Side-chain swaps in a minibinder for thiamine kinase

The target is thiamine kinase from Enterobacteriaceae: MKSELPASPQLSGLLYDLHQQPRFGWRVSLTPLLAQYWQRCDPARRKPRWLRWHQRLRRQGEPRPLRLAPLHMDVHAGNIIHNESGLRLIDWEYAGDGDIALELAAVWITPGERRRLVEAYARRAAIDAQLLWRQVALWRPWVLLLMAGWYEMRWRQSGDRQFITLADETWCQLDNERKG

The starting binder is: MKEAIKEFVEFLKKSKLNPKEFTRATIKFLRKVSKKLTFEETLELIRAADAVFIERFGPEEAEEFRRKVLRYFPFF

In silico complex, binder last:
């Protein structure tokens, strides 16, 4: 039975327990996916500042992992079920090995919720909370660029204007990361 | 249950299935055994099938194979 996303203590525990499992054996690779999404976006929607984000991240390269673990990579309320055994993750199609901080950056939550999640996770994992938060912050532009690209691709595929709205919001969030 | 996984992997190695048929057979087997396997055993199955897929068909198509098969990964 599916439910809302659990509170930070429960969610951090679930993710930490996952991250203790054996690795998948293949890495999550964001760079090829970003390139794919960029090529599939509506050309009329492409702007110089979006290209500059792609170039910046490509030049920087993916952050060096703080701690490698098996990641789910699509954590949101629709992919968590409460059943008799407790909280369960489903729909693993994007799973692979990567930085625990990438997982935390990718959870579909608000910035305030992410800060609380990171703090709870850091306590459980015995990682310095500020160190973990800084690593999550390194991954946030990668995650936002992926989201924006996905929404732009869905706009092109469907013509559904909700995707333009979501894309615009995501681009706004990404621009704020540069200022922050 | 590890013996069933080994037998299935050997079937995949010896089969003349194309990539689409290979993927479908793997999903069918996974759905048949998923409630009987632990997370770790399921991962062993998928990792072994992925290795065979890569050897037979190359790494380029393996991402889509994994994406389709992982939809049927059991609850964690």
């Amino acid at each position: 039975m599916k439910s809302e996303l659990p509170a930070s203590p429960q969610l951090s525990g679930l993710l930490y327990d996952l991250h203790q499992q054996p690795r998948f054996g293949w890495r999550v690779s964001l760079t090829p996916l970003l390139a794919q999404y960029w090529q599939r976006c509506d050309p009329a929607r492409r702007k110089p500042r979006w290209l500059r984000w792609h170039q910046r991240l490509r030049r920087q390269g993916e952050p060096r992992p703080l701690r490698l673990a098996p990641l789910h990579m699509d954590v949101h309320a629709g992919n968590i079920i409460h059943n008799e055994s407790g909280l369960r993750l489903i729909d693993w199609e994007y799973a692979g090995d990567g930085d625990i901080a990438l997982e935390l950056a990718a959870v579909w939550i608000t910035p305030g919720e992410r800060r609380r999640l990171v703090e709870a996770y850091a306590r459980r994992a015995a990682i310095d909370a500020q160190l973990l938060w800084r690593q999550v912050a390194l991954w946030r532009p990668w995650v936002l660029l992926l989201m924006a690209g996905w929404y732009e691709m869905r706009w092109r595929q469907s013509g559904d204007r909700q995707f333009i709205t979501l894309a615009d919001e995501t681009w706004c969030q990404l621009d704020n990361e540069r200022k922050g | 249950m590890k013996e069933a996984i080994k037998e299935f992997v050997e079937f995949l190695k010896k089969s003349k299935l194309n990539p689409k048929e290979f993927t479908r057979a793997t999903i069918k087997f996974l759905r048949k055994v998923s409630k009987k396997l632990t997370f770790e055993e399921t991962l062993e199955l998928i990792r072994a099938a992925d290795a065979v897929f890569i050897e037979r068909f190359g790494p380029e198509e393996a991402e889509e194979f994994r994406r389709k098969v992982l939809r049927y990964f059991p609850f964690f």

All structures are computer models, and their effects on binding are predicted rather than measured.

Problem: The template, meaning the best design so far, begins as the starting binder. True or false: R67W, in its helix 4, is predicted to boost affinity.

Solution: False; predicted affinity goes down. R67 lies against target E93 and Y94, whereas the tryptophan variant cannot be placed reliably. A flexible, positive side chain may suit the acidic E93 better than a bulky ring.

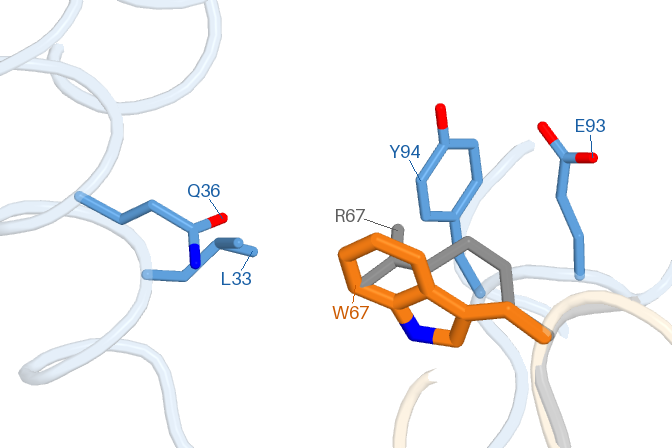
R67W near target L33, Q36, E93 and Y94, with the old side chain gray, the new one orange and target residues blue. The close-ups each come from a single predicted structure, whose polar contacts are dashed; the text follows the consensus of the predictions, so the two can differ.

Problem: Is D50T, in binder helix 3, deleterious to predicted binding?

Solution: No, it is about neutral. D50 only grazes target W26 and threonine makes no lasting contact, so there seems little to lose. Binder F39 trades target W92 for P22 and F24. The template stays.

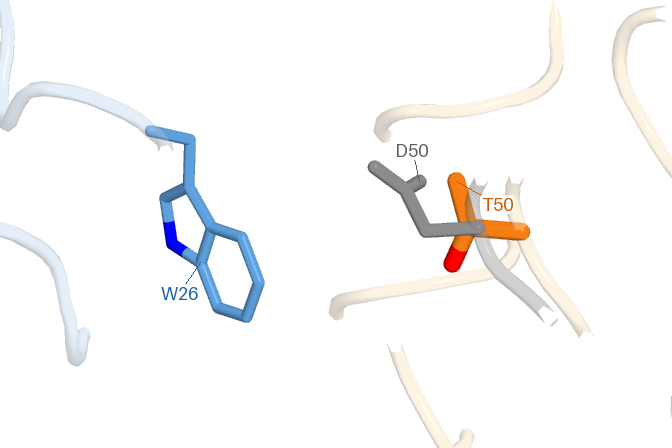
D50T beside target W26.

Problem: Is predicted binding lower or higher after R66W, in helix 4?

Solution: Lower. R66 rests on target W26, and with tryptophan the binding arrangement becomes uncertain. Arginine can lay its long chain and positive tip along an aromatic ring, which a rigid tryptophan may be unable to imitate here.

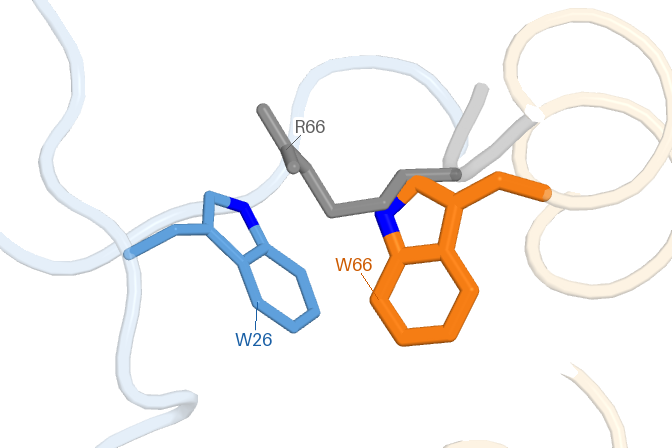
R66W beside target W26.

Problem: Does the L70W variant, also in helix 4, improve modelled binding?

Solution: No, it is a large regression. L70 nestles against target W26 and W92, while W70 yields no dependable model of the complex. The space by these rings probably accommodates leucine but not something much larger.

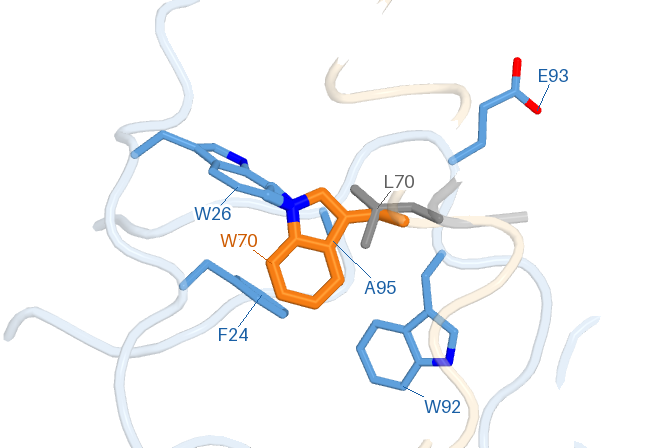
L70W among target F24, W26, W92, E93 and A95.

Problem: Explain briefly how L43F, in helix 3, changes predicted binding.

Solution: It erodes predicted binding. L43 meets P22 and F24 in a target loop, but the phenylalanine variant finds no convincing placement. The ring is presumably too bulky for this spot.

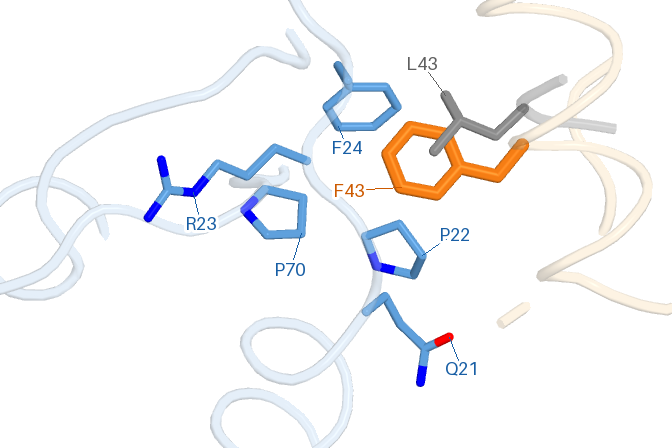
L43F near target Q21, P22, R23, F24 and P70.

Problem: True or false: I46V, in helix 3, is expected to raise affinity.

Solution: False; predicted affinity stays roughly level. Both side chains touch target W26, so isoleucine's extra carbon appears dispensable. The template keeps I46.

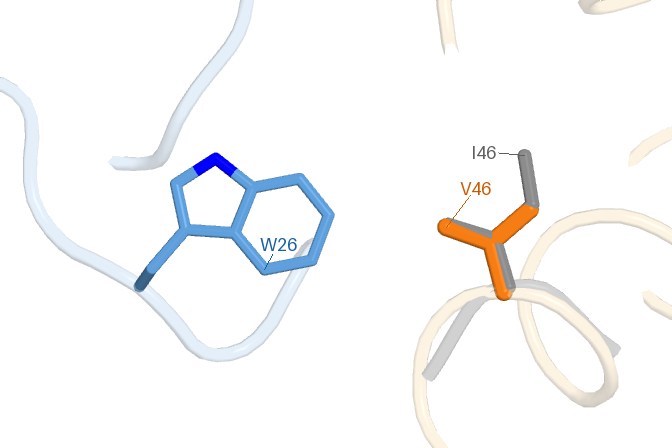
I46V beside target W26.

Problem: Is L43I, in helix 3, deleterious in the model?

Solution: No; it is predicted to be highly advantageous, and this variant becomes the template. I43 touches target P22 and F24 just as leucine does, while binder D50 now settles against target W26 and binder L70 reaches target E93. Isoleucine has leucine's size but branches nearer the backbone, which may let the helices seat more closely.

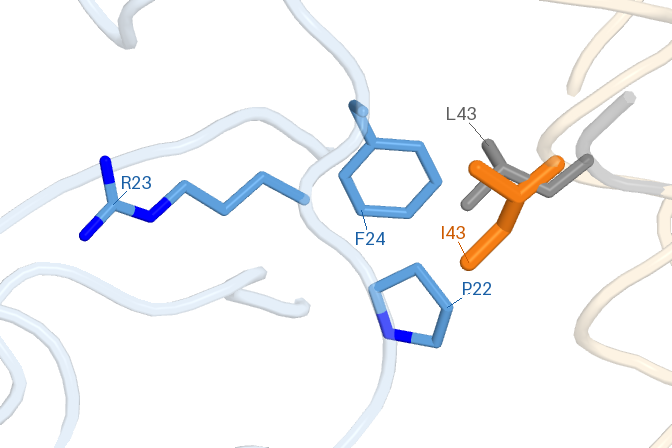
L43I near target P22, R23 and F24.

Problem: Is predicted binding lower or higher after F76S, at the end of the binder's tail?

Solution: Much lower. F76 fits against L14, D17 and L18 of a target helix, plus Q21 and W92, and forms a backbone hydrogen bond with target L89. Serine merely brushes target R88. Binder F39, I43 and D50 also lose their contacts with target W92, P22 and W26, respectively, suggesting that the ring anchors the wider interface.

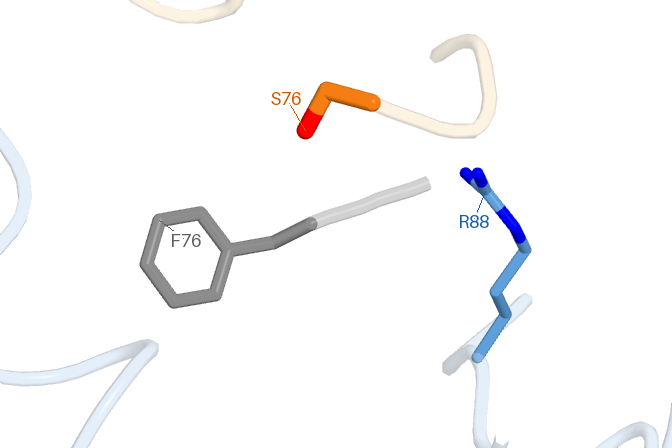
F76S near target R88, with the old binder overlaid on the new pose.

Problem: Does the D50Y variant, in helix 3, represent a predicted improvement in binding?

Solution: Yes, an improvement, and Y50 joins the template. Both residues contact target W26, but tyrosine probably offers that ring a broader, less polar surface than the short, charged aspartate.

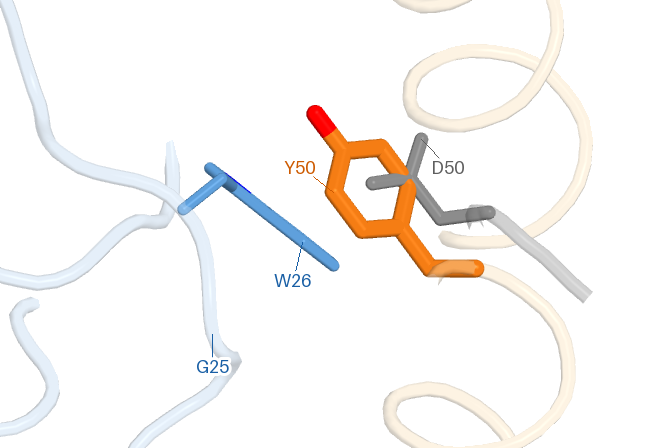
D50Y near target G25 and W26.

Problem: Explain briefly how F73M, in the loop after helix 4, affects modelled binding.

Solution: It boosts modelled binding and is carried forward. M73 keeps phenylalanine's contacts with target F24 and W92, and binder L70 gains target F24 and A95. The slimmer, flexible methionine may leave room for its neighbour to pack more fully.

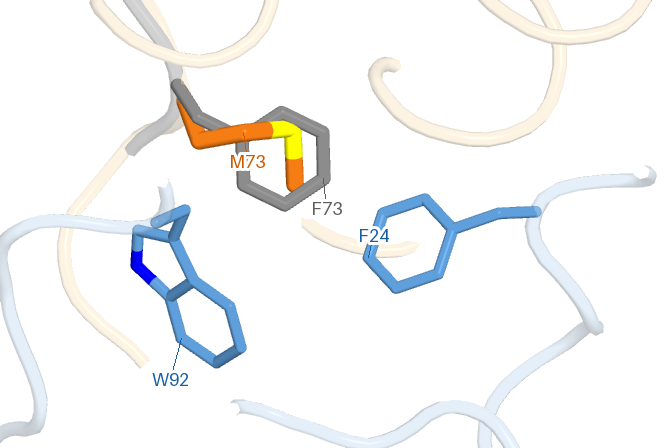
F73M beside target F24 and W92.

Problem: True or false: R71K, in helix 4, would increase predicted affinity.

Solution: False; predicted affinity hardly moves. R71 forms a salt bridge with target E93 in the starting design, but has no persistent target contact in the current template, and neither does lysine. The swap keeps the charge and is not adopted.

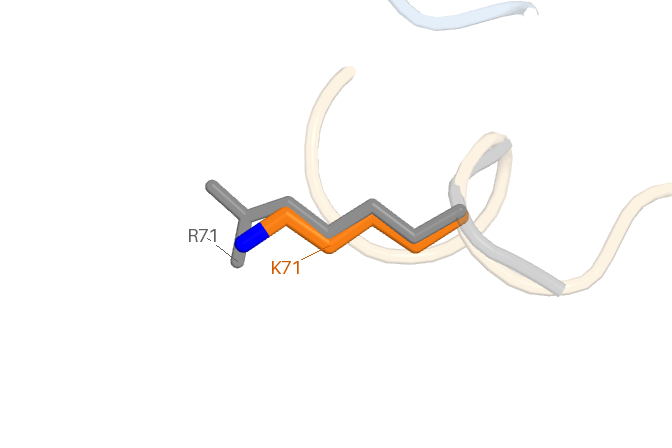
R71K, with no target residue close enough to draw.

Problem: Is F76V, in the tail, expected to be deleterious to binding?

Solution: Yes, severely so in the model. Valine holds none of phenylalanine's contacts, including its backbone hydrogen bonds to target R88 and L89. Binder P74 and F75 lose their backbone hydrogen bonds to target W92 and R88, and binder L70 leaves target A95. A restored salt bridge from binder R71 to target E93 does not compensate. Taken with F76S, this suggests the site needs a large side chain, and hydrophobicity alone is insufficient.

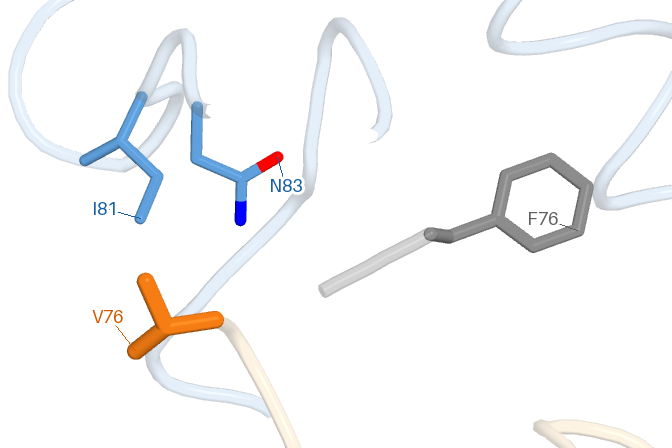
F76V near target I81 and N83, with the old binder overlaid on the new pose.

Problem: Is computed binding lower or higher after Y50T, in helix 3?

Solution: Far lower. Threonine gives up tyrosine's contact with target W26. Binder I43 slips off target P22, and binder R47 and L70 stop packing against target F24, although R47 gains a hydrogen bond to that residue's backbone and binder R71 pairs with target E93. Threonine was about neutral earlier, probably because it replaced an aspartate that contributed little.

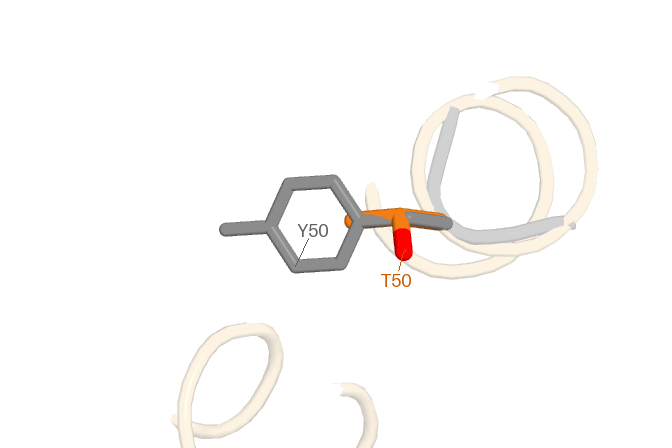
Y50T, with the old binder overlaid on the new pose and no target residue close enough to draw.

Problem: Does the R66L variant, in helix 4, offer better predicted binding?

Solution: No, it is a steep regression. Leucine still touches target W26, yet binder I43 loses target P22, and binder R47 and L70 lose their packing on target F24, with R47 hydrogen bonding to its backbone instead. Since tryptophan also fares worse here, arginine's charge and reach may matter more than simple hydrophobic contact.

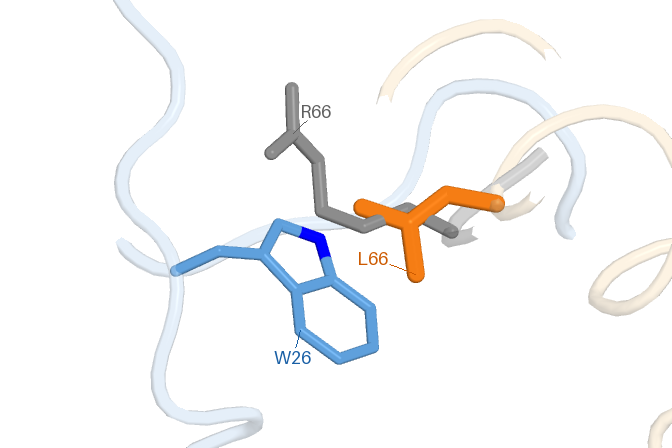
R66L beside target W26.

Problem: Explain briefly what F39H, in helix 3, does to expected binding.

Solution: It weakens expected binding. F39 touches target L18, Q21 and W92. Histidine keeps Q21 and W92 but loses L18, and binder P74 drops its backbone hydrogen bond to target W92. A smaller, more polar ring is likely a poorer partner for that leucine.

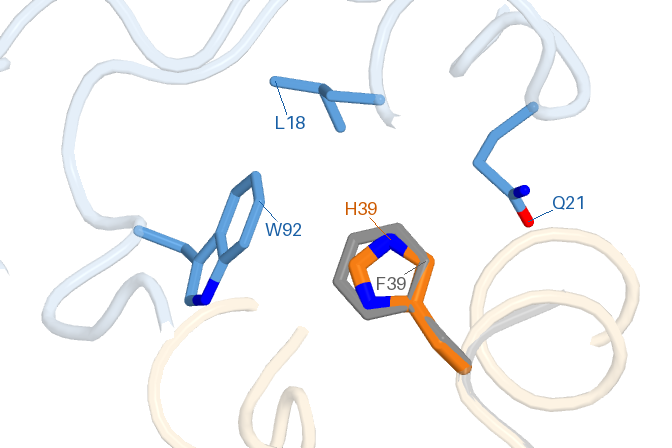
F39H near target L18, Q21 and W92.

The best design carries L43I/D50Y/F73M and is predicted to bind far better than the start, with a confidently modelled interface: MKEAIKEFVEFLKKSKLNPKEFTRATIKFLRKVSKKLTFEETIELIRAAYAVFIERFGPEEAEEFRRKVLRYMPFF

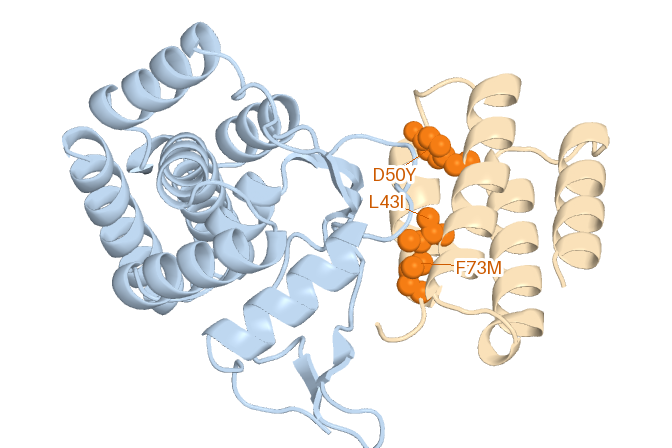
The whole final complex, with the target pale blue, the binder pale orange and the side chains that differ from the start as orange spheres.

The predictions favor a binder that covers the target's aromatic F24, W26 and W92 with well-fitted, mostly hydrophobic side chains. On the binder, they favor isoleucine at 43 against target P22 and F24, tyrosine at 50 and arginine at 66 against target W26, and leucine at 70 and methionine at 73 against target F24 and W92. Phenylalanine is preferred at 39 and 76, both meeting target L18, Q21 and W92, while the backbone of binder residues 74 to 76 hydrogen bonds to target R88, L89 and W92. Position 46 tolerates valine, and 71 tolerates lysine.

The models argue against bulky rings at binder positions 43, 66, 67 and 70, leucine in place of R66, a more polar ring at 39, and small side chains in place of Y50 or F76.